Scientist: The binder covers a surface of loops, short helices and strands on poly [ADP-ribose] polymerase from Bdelloidea, possibly a single domain of it.

The target sequence is: MQTLGDDQLPVTWERSIKDQKRFLLLENTDEYQSVLTYFNQTINEKCNQLIKIERIQNETCFGQYLVQWQEFEKRLKKNTEKRLYHGCPEQAVNSIIETNFDKSFSGLNGAIYGVGVYFSSKADFSHGYTVPNDNGERYIFLARVLLGKTTSASKSMKSPPPGFDSATDRNLIYVTYHDAQTYPEYLITYR

The starting minibinder, 87 residues long, is: MEERIKELKEAIAELDGYADKAEEEDEEAMSLVAWGFINAIYTLQFFLNTAQNGEPVNFKELDIYIERGEKLVDMFNEVYAAVKAAQ

Computed backbone of the complex, before any changes:
């Protein structure tokens, strides 16, 4: 994996001399407030208390994501990035941070919209896939997702039609079919 | 551990069978139920992979997801009966 130069990384990223990947956002920053505002639009009454928002910095995953972005820009002549939610158990959090979302967990069984990683455009929908830990805390990622060429999801679809990179069901559910289409940019901890 | 892995495999296989049944119907209500099964299977497979790699499993979280799978089956049976009665 190539090491990215500083000018290829997001301007918000902090420099680190260790493998630190989780960075706490301060409540009084524009970055924190932007993520919180977006989350509040669709979490509704499901969040009683926001605990923290963390930015995830993983150069390897972001480098792969950027390469995929460039390929989609060349092929499609447009930006297809969308911010989408993924709720998960606490135990999955570090795996996602270290190695991105893993599509192989959907592929052993008859995945309705094909083997891929599933996201939602609404936080309250993704909330339904979280469970509280011992402190009542729940975990949702707000991910960057490259949709590429998107098809309407079909119940008989076992794999994407040739030439499609993602599928959607009513713009509520999205499925991506390539590992580098996603980046787990923010982790929202709440109860 | 070997017994919990067997339990996980059986739970995933059962949910997969219900997901296939939900997939056969072209109804909005069945699409929402099918999405529930997809998410449940995805999460249980994460736990199965964790156990098979010899890593510790959070059984409190796992048991909650297993219980959700059982409730999804109950919901499937209710929705499926309603859809078939309307056809």
């Amino acid at each position: 994996m190539q090491t990215l130069g500083d000018d290829q990384l997001p301007v918000t990223w902090e420099r680190s001399i260790k493998d630190q990947k989780r960075f706490l956002l301060l409540e009084n920053t524009d970055e924190y407030q932007s993520v919180l505002t977006y989350f509040n639009q669709t979490i509704n009454e499901k969040c009683n208390q926001l605990i923290k928002i963390e930015r995830i910095q993983n150069e390897t995953c972001f480098g792969q994501y950027l390469v995929q972005w460039q390929e989609f820009e060349k092929r499609l002549k447009k930006n297809t990035e969308k911010r989408l939610y993924h709720g998960c158990p606490e135990q999955a959090v570090n795996s996602i941070i270290e190695t991105n979302f893993d599509k192989s967990f959907s592929g052993l069984n008859g995945a309705i919209y094909g083997v891929g990683v599933y996201f939602s455009s609404k936080a309250d929908f993704s909330h339904g896939y979280t469970v509280p830990n011992d402190n009542g805390e729940r975990y949702i990622f707000l991910a960057r997702v490259l949709l590429g060429k998107t098809t309407s999801a079909s119940k008989s679809m076992k794999s994407p039609p040739p030439g499609f990179d993602s599928a959607t069901d009513r713009n509520l559910i999205y499925v991506t079919y390539h590992d580098a289409q996603t980046y787990p940019e923010y982790l929202i901890t709440y109860r | 551990m070997e017994e919990r892995i067997k339990e996980l495999k059986e739970a995933i296989a059962e949910l997969d069978g219900y997901a296939d049944k939900a997939e056969e119907e072209d109804e909005e209500a069945m699409s929402l139920v099918a999405w529930g099964f997809i998410n449940a299977i995805y999460t249980l497979q994460f736990f199965l992979n964790t156990a098979q790699n010899g890593e510790p499993v959070n059984f409190k979280e796992l048991d909650i997801y297993i219980e959700r799978g059982e409730k999804l089956v109950d919901m499937f049976n209710e929705v499926y009966a309603a859809v078939k009665a309307a056809q």

Colleague: Every structure and every effect on binding here comes from computation rather than measurement.

Scientist: What do Ala19Leu in the binder's first helix and Ile38Val and Tyr42Glu in its second do?

Colleague: Together they are predicted to destabilize the complex. Neither this variant nor the starting design can be placed reliably on the target, so contacts offer no explanation. The starting design remains the current lead.

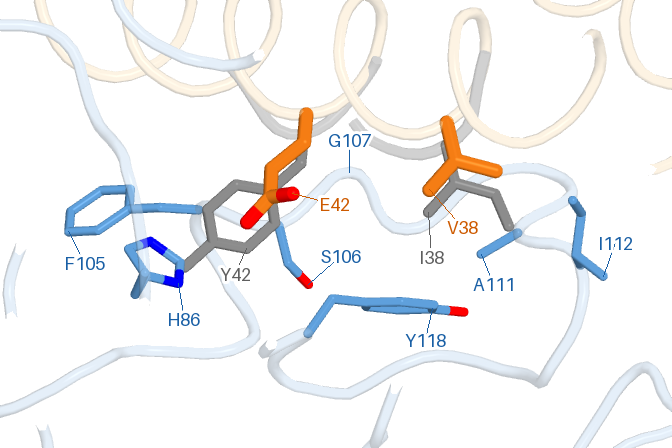
Tyr42Glu and Ile38Val near target Phe105, Ile112 and Tyr118, with old side chains gray, new ones orange and target residues blue. The close-ups each come from a single predicted structure, whose polar contacts are dashed; a bond that most other predictions lack is treated as absent in the text.

Scientist: And Asp16Glu, in the first helix?

Colleague: It is predicted to stabilize the complex and is carried forward. The binder now has a defined position, with Glu16 against target Gly110. The charge is unchanged, so the extra reach may be what helps.

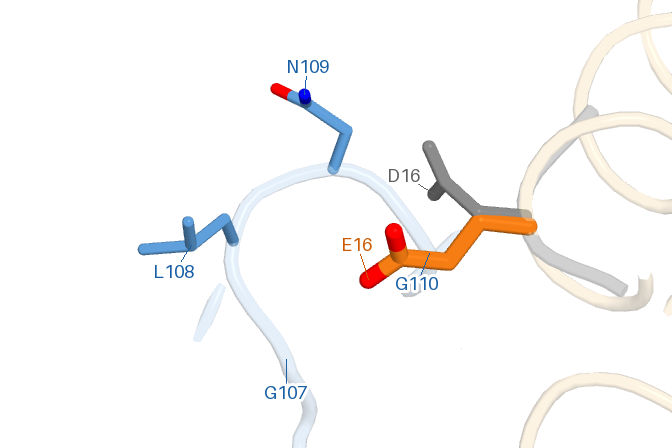
Asp16Glu near target Leu108, Asn109 and Gly110.

Scientist: What about Tyr42Gln?

Colleague: This substitution is predicted to stabilize the complex too, and joins the current lead. Tyrosine lies against target His86, Phe105 and Ser106 and hydrogen-bonds to the Asp102 backbone. Glutamine keeps target Phe105, meets Tyr118 and bonds to the Gly116 backbone instead. A slim, flexible amide seems to suit this site better than a bulky ring.

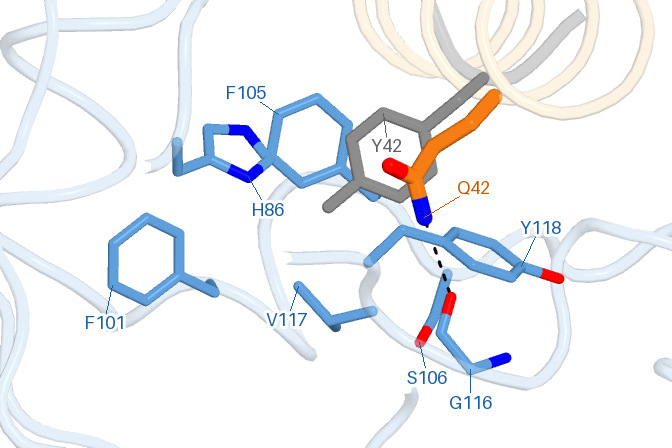
Tyr42Gln with target His86, Phe105, Gly116 and Tyr118.

Scientist: How does Asn49Asp in the second helix fare with Ile64Arg in the third?

Colleague: The pair is predicted to stabilize the complex greatly, and both are kept. Arg64 preserves isoleucine's contact with target Val131 and adds a salt bridge to Asp134 in the same loop. Binder position 49 loses its hydrogen bond to the target Ser106 backbone and has no lasting partner. The salt bridge is a plausible contributor, but this variant cannot separate the substitutions.

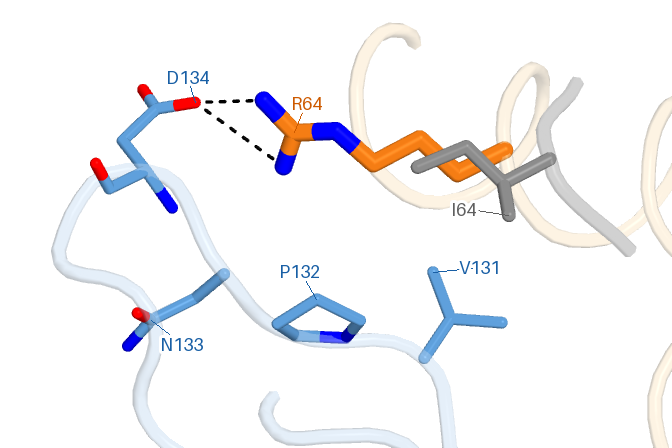
Ile64Arg beside target Val131 and Asp134.

Scientist: Suppose Asp20Leu, in the first helix, comes with Ala34Phe and Asn39His in the second.

Colleague: The three are predicted to stabilize the complex, and all enter the current lead. Leu20 gives up aspartate's salt bridge to target Lys158 and side-chain hydrogen bond to Tyr113, but packs against Ile112 and Tyr113. Phe34 also reaches target Tyr113, whereas alanine has no steady contact. His39 retains packing with target Tyr129, adds Tyr118, and hydrogen-bonds to the Gly87 and Tyr129 backbones. Both nonpolar burial and the new bonds could contribute.

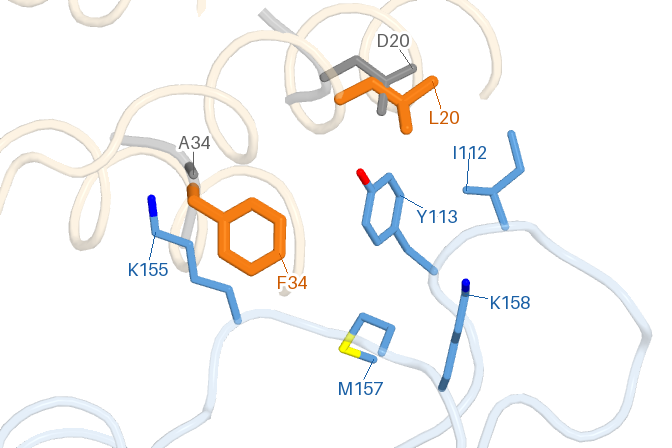
Asp20Leu and Ala34Phe around target Ile112, Tyr113 and Lys158.

Scientist: What of Thr43Val with Ala51Leu, both in the second helix?

Colleague: They are predicted to destabilize the complex severely. Binder position 43 touches target Pro89 either way, and position 51 has no steady target contact either way. The binder's first helix loses some contacts with target Ile112 and Tyr113, but nothing at the substituted sites explains so large an effect.

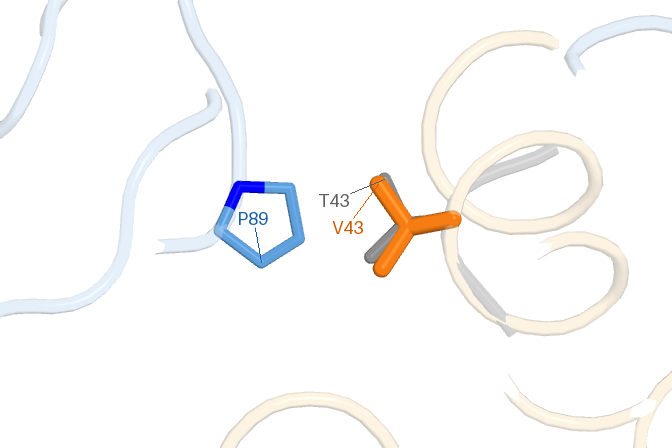
Thr43Val next to target Pro89.

Scientist: And Thr43Val with Glu23Asp in the first helix and Glu27Ser in the following loop?

Colleague: That combination is predicted to destabilize the complex. The shorter Asp23 loses glutamate's hydrogen bond to target Tyr113, bonding to the Ser156 backbone instead. Ser27 only grazes target Lys155, and Val43 still meets target Pro89. The lost bond may matter, though valine, shared with the previous variant, is also a suspect.

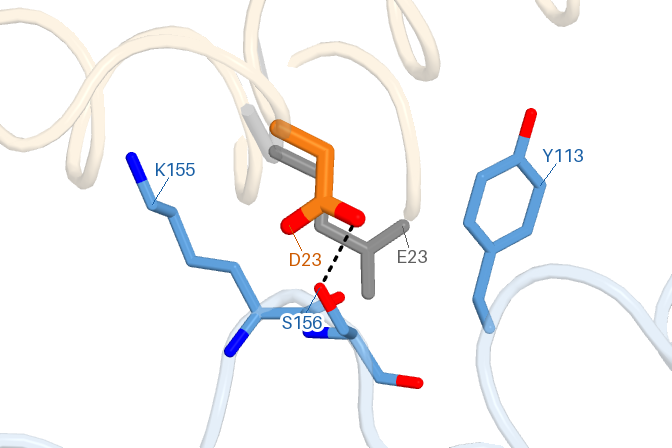
Glu23Asp with target Tyr113, Lys155 and Ser156.

Scientist: What does Thr50Leu do, late in the second helix?

Colleague: It is predicted to leave the stability of the complex about the same, so threonine stays. Leucine rests against target Gln91, which threonine only brushes, but covering that polar side chain apparently earns little.

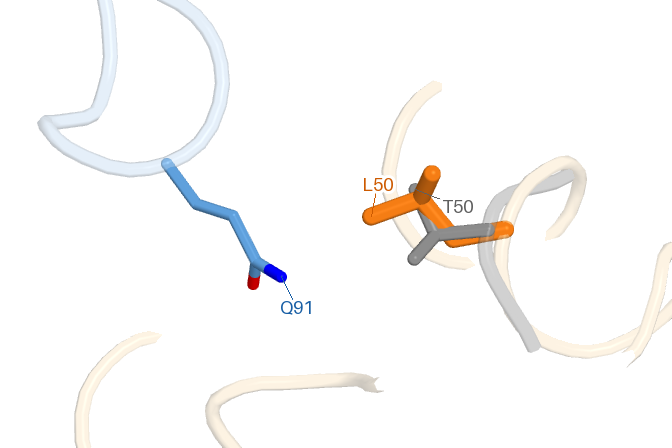
Thr50Leu beside target Gln91.

Scientist: How about Phe34Ile?

Colleague: Isoleucine there is predicted to destabilize the complex. It still touches target Tyr113, but binder Leu20 loses its packing and backbone hydrogen bond with that tyrosine, and binder Glu23 loses its bond too. The phenyl ring may hold the tyrosine where those residues can engage it.

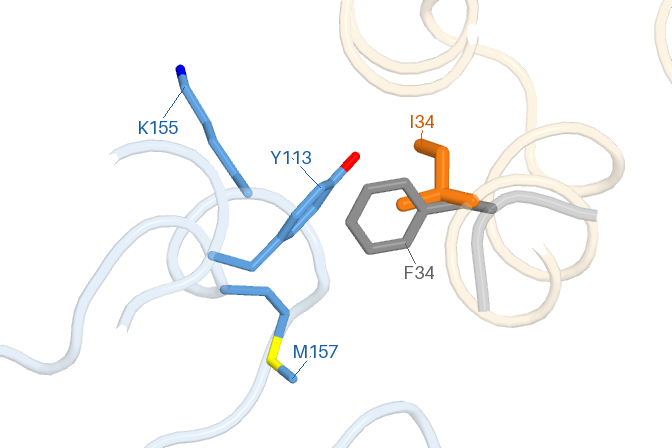
Phe34Ile near target Tyr113, Lys155 and Met157.

Scientist: What if Leu20Asp and His39Asn restore two starting residues?

Colleague: Reverting both is predicted to destabilize the complex. Asp20 hydrogen-bonds to target Tyr113 but lacks leucine's packing there and on Ile112. Asn39 keeps only its packing against target Tyr129. Either loss could be responsible.

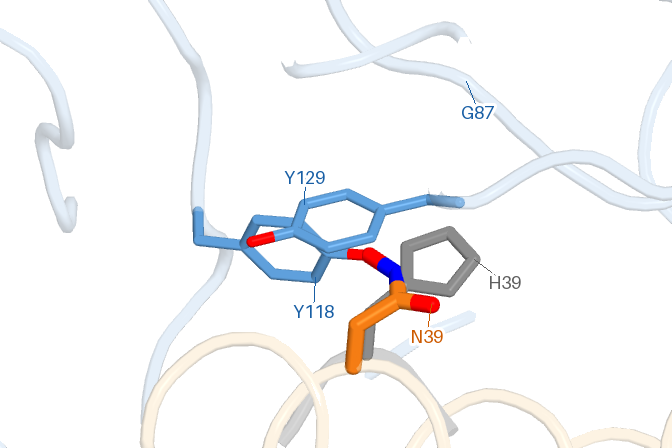
His39Asn with target Gly87, Tyr118 and Tyr129.

Scientist: And Gln42Arg?

Colleague: It is predicted to destabilize the complex sharply, leaving no reliable placement for the binder. Glutamine bonds to the target Gly116 backbone, and the longer, charged arginine probably cannot fit the same space.

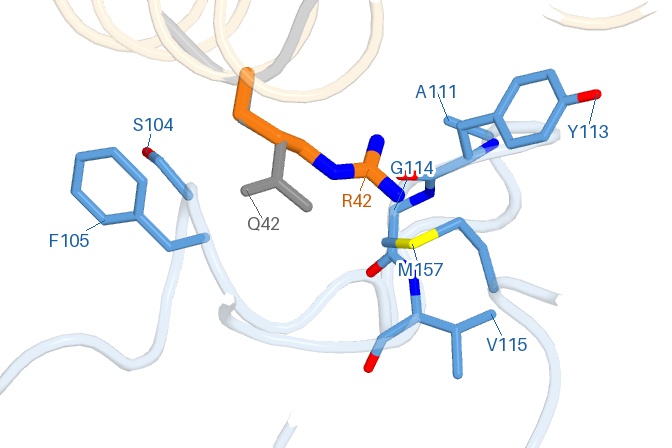
Gln42Arg, overlaid on the current lead's pose, near target Phe105, Tyr113 and Val115.

Scientist: What happens with His39Asn alone?

Colleague: By itself it is predicted to destabilize the complex. The hydrogen bonds to the target Gly87 and Tyr129 backbones disappear, along with packing on Tyr118. This isolates histidine's value: its ring, with two nitrogens, seems to bridge backbone groups that asparagine does not.

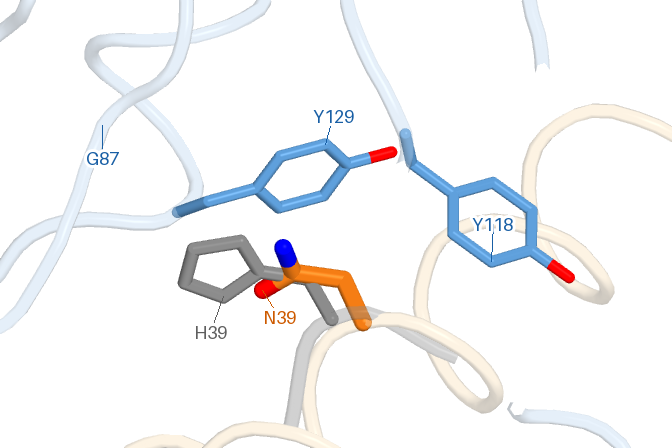
His39Asn amid target Gly87, Tyr118 and Tyr129.

Scientist: What about its neighbor, with Ile38Trp?

Colleague: Tryptophan is predicted to destabilize the complex. It keeps isoleucine's contacts with target Tyr113 and Tyr118 and adds Gly116, yet binder Glu16 and Leu20 both come off target Ile112. The added bulk may nudge that loop away from the first helix.

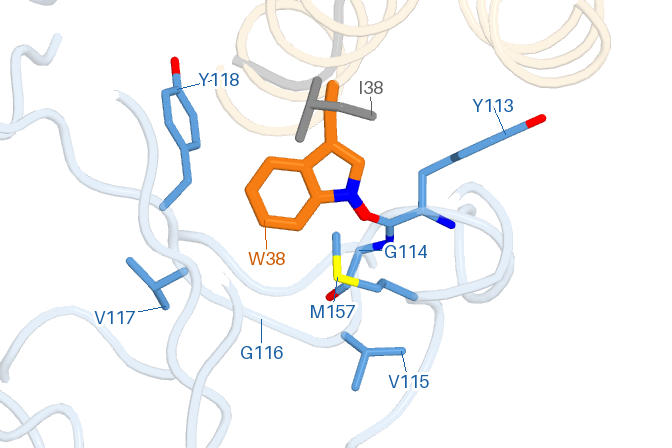
Ile38Trp near target Tyr113, Gly116 and Tyr118.

Scientist: How do Leu20Pro, Phe34His and, in the third helix, Glu61Tyr fare together?

Colleague: They are predicted to destabilize the complex greatly, and the binder's position becomes uncertain. In the current lead, Leu20 and Phe34 pack against target Tyr113, while Glu61 bonds to the target Glu90 and Gln91 backbones. Proline could distort the helix, histidine is more polar than phenylalanine, and tyrosine lacks the carboxylate, but the blame cannot be divided.

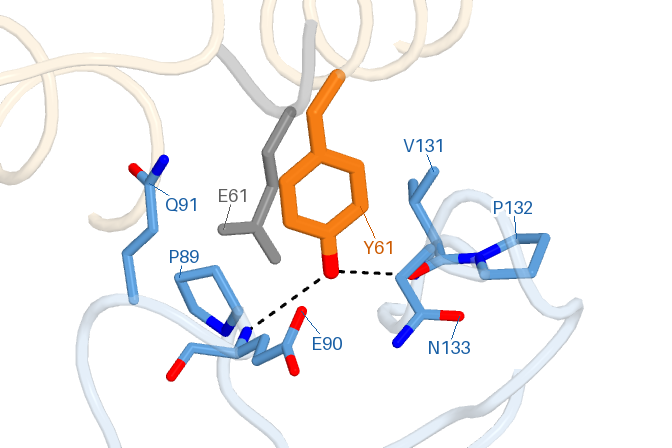
Glu61Tyr beside target Pro89, Glu90 and Gln91.

Scientist: What does Arg64His do?

Colleague: This substitution is predicted to destabilize the complex. Histidine still touches target Val131 but loses the packing and salt bridge with Asp134. It is shorter and mostly neutral, which suggests that arginine's reach and charge matter.

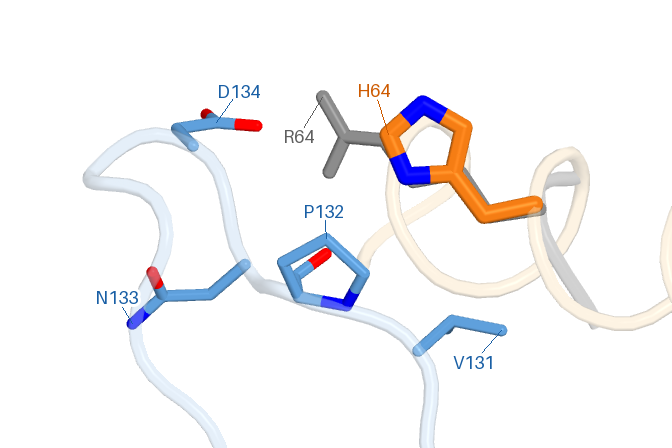
Arg64His near target Val131 and Asp134.

Scientist: And Leu20Tyr with Arg64Met and, in the second helix, Phe47Met?

Colleague: The variant is predicted to destabilize the complex. Tyr20 still packs against target Ile112 and Tyr113 but loses its backbone hydrogen bond to the latter. Met47 keeps phenylalanine's contacts with target Pro89 and Gln91. Met64 lies on target Val131 and Pro132 without the salt bridge. That fits a need for charge at position 64, though the other substitutions may contribute.

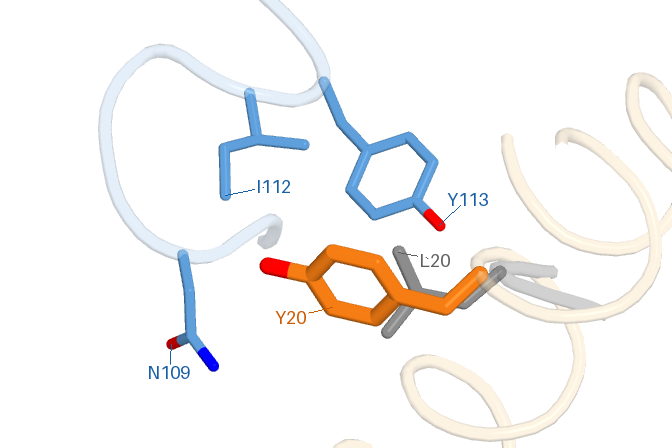
Leu20Tyr with target Asn109, Ile112 and Tyr113.

Scientist: Which design comes out best overall?

Colleague: The one carrying Asp16Glu, Asp20Leu, Ala34Phe, Asn39His, Tyr42Gln, Asn49Asp and Ile64Arg. Its complex is confidently modelled and predicted to be far more stable than the starting one.

Its sequence is: MEERIKELKEAIAELEGYALKAEEEDEEAMSLVFWGFIHAIQTLQFFLDTAQNGEPVNFKELDRYIERGEKLVDMFNEVYAAVKAAQ

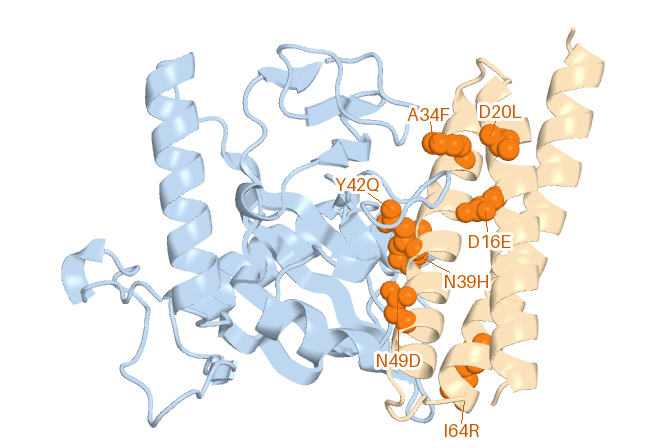
The whole final complex, with the target pale blue, the binder pale orange and the substituted side chains as orange spheres.

Scientist: So what does this target want from a binder?

Colleague: The predictions favor histidine at binder position 39 and glutamine at 42 to hydrogen-bond with the target backbone, and a long, positive side chain at 64 to reach target Asp134. Around target Ile112 and Tyr113, they favor the binder's Glu16, aromatic Phe34 and moderately sized Ile38. Binder Leu20 and Glu23 belong to that cluster too, though neither is varied alone. Binder Trp35 and Tyr65 also pack broadly against the target, but no variant probes them.

The predictions argue against arginine at 42, tryptophan at 38, isoleucine at 34, asparagine at 39 and histidine at 64. Proline at 20 and valine at 43 are suspect, but only from combined substitutions. An added contact, they suggest, is worth little if neighboring residues lose theirs.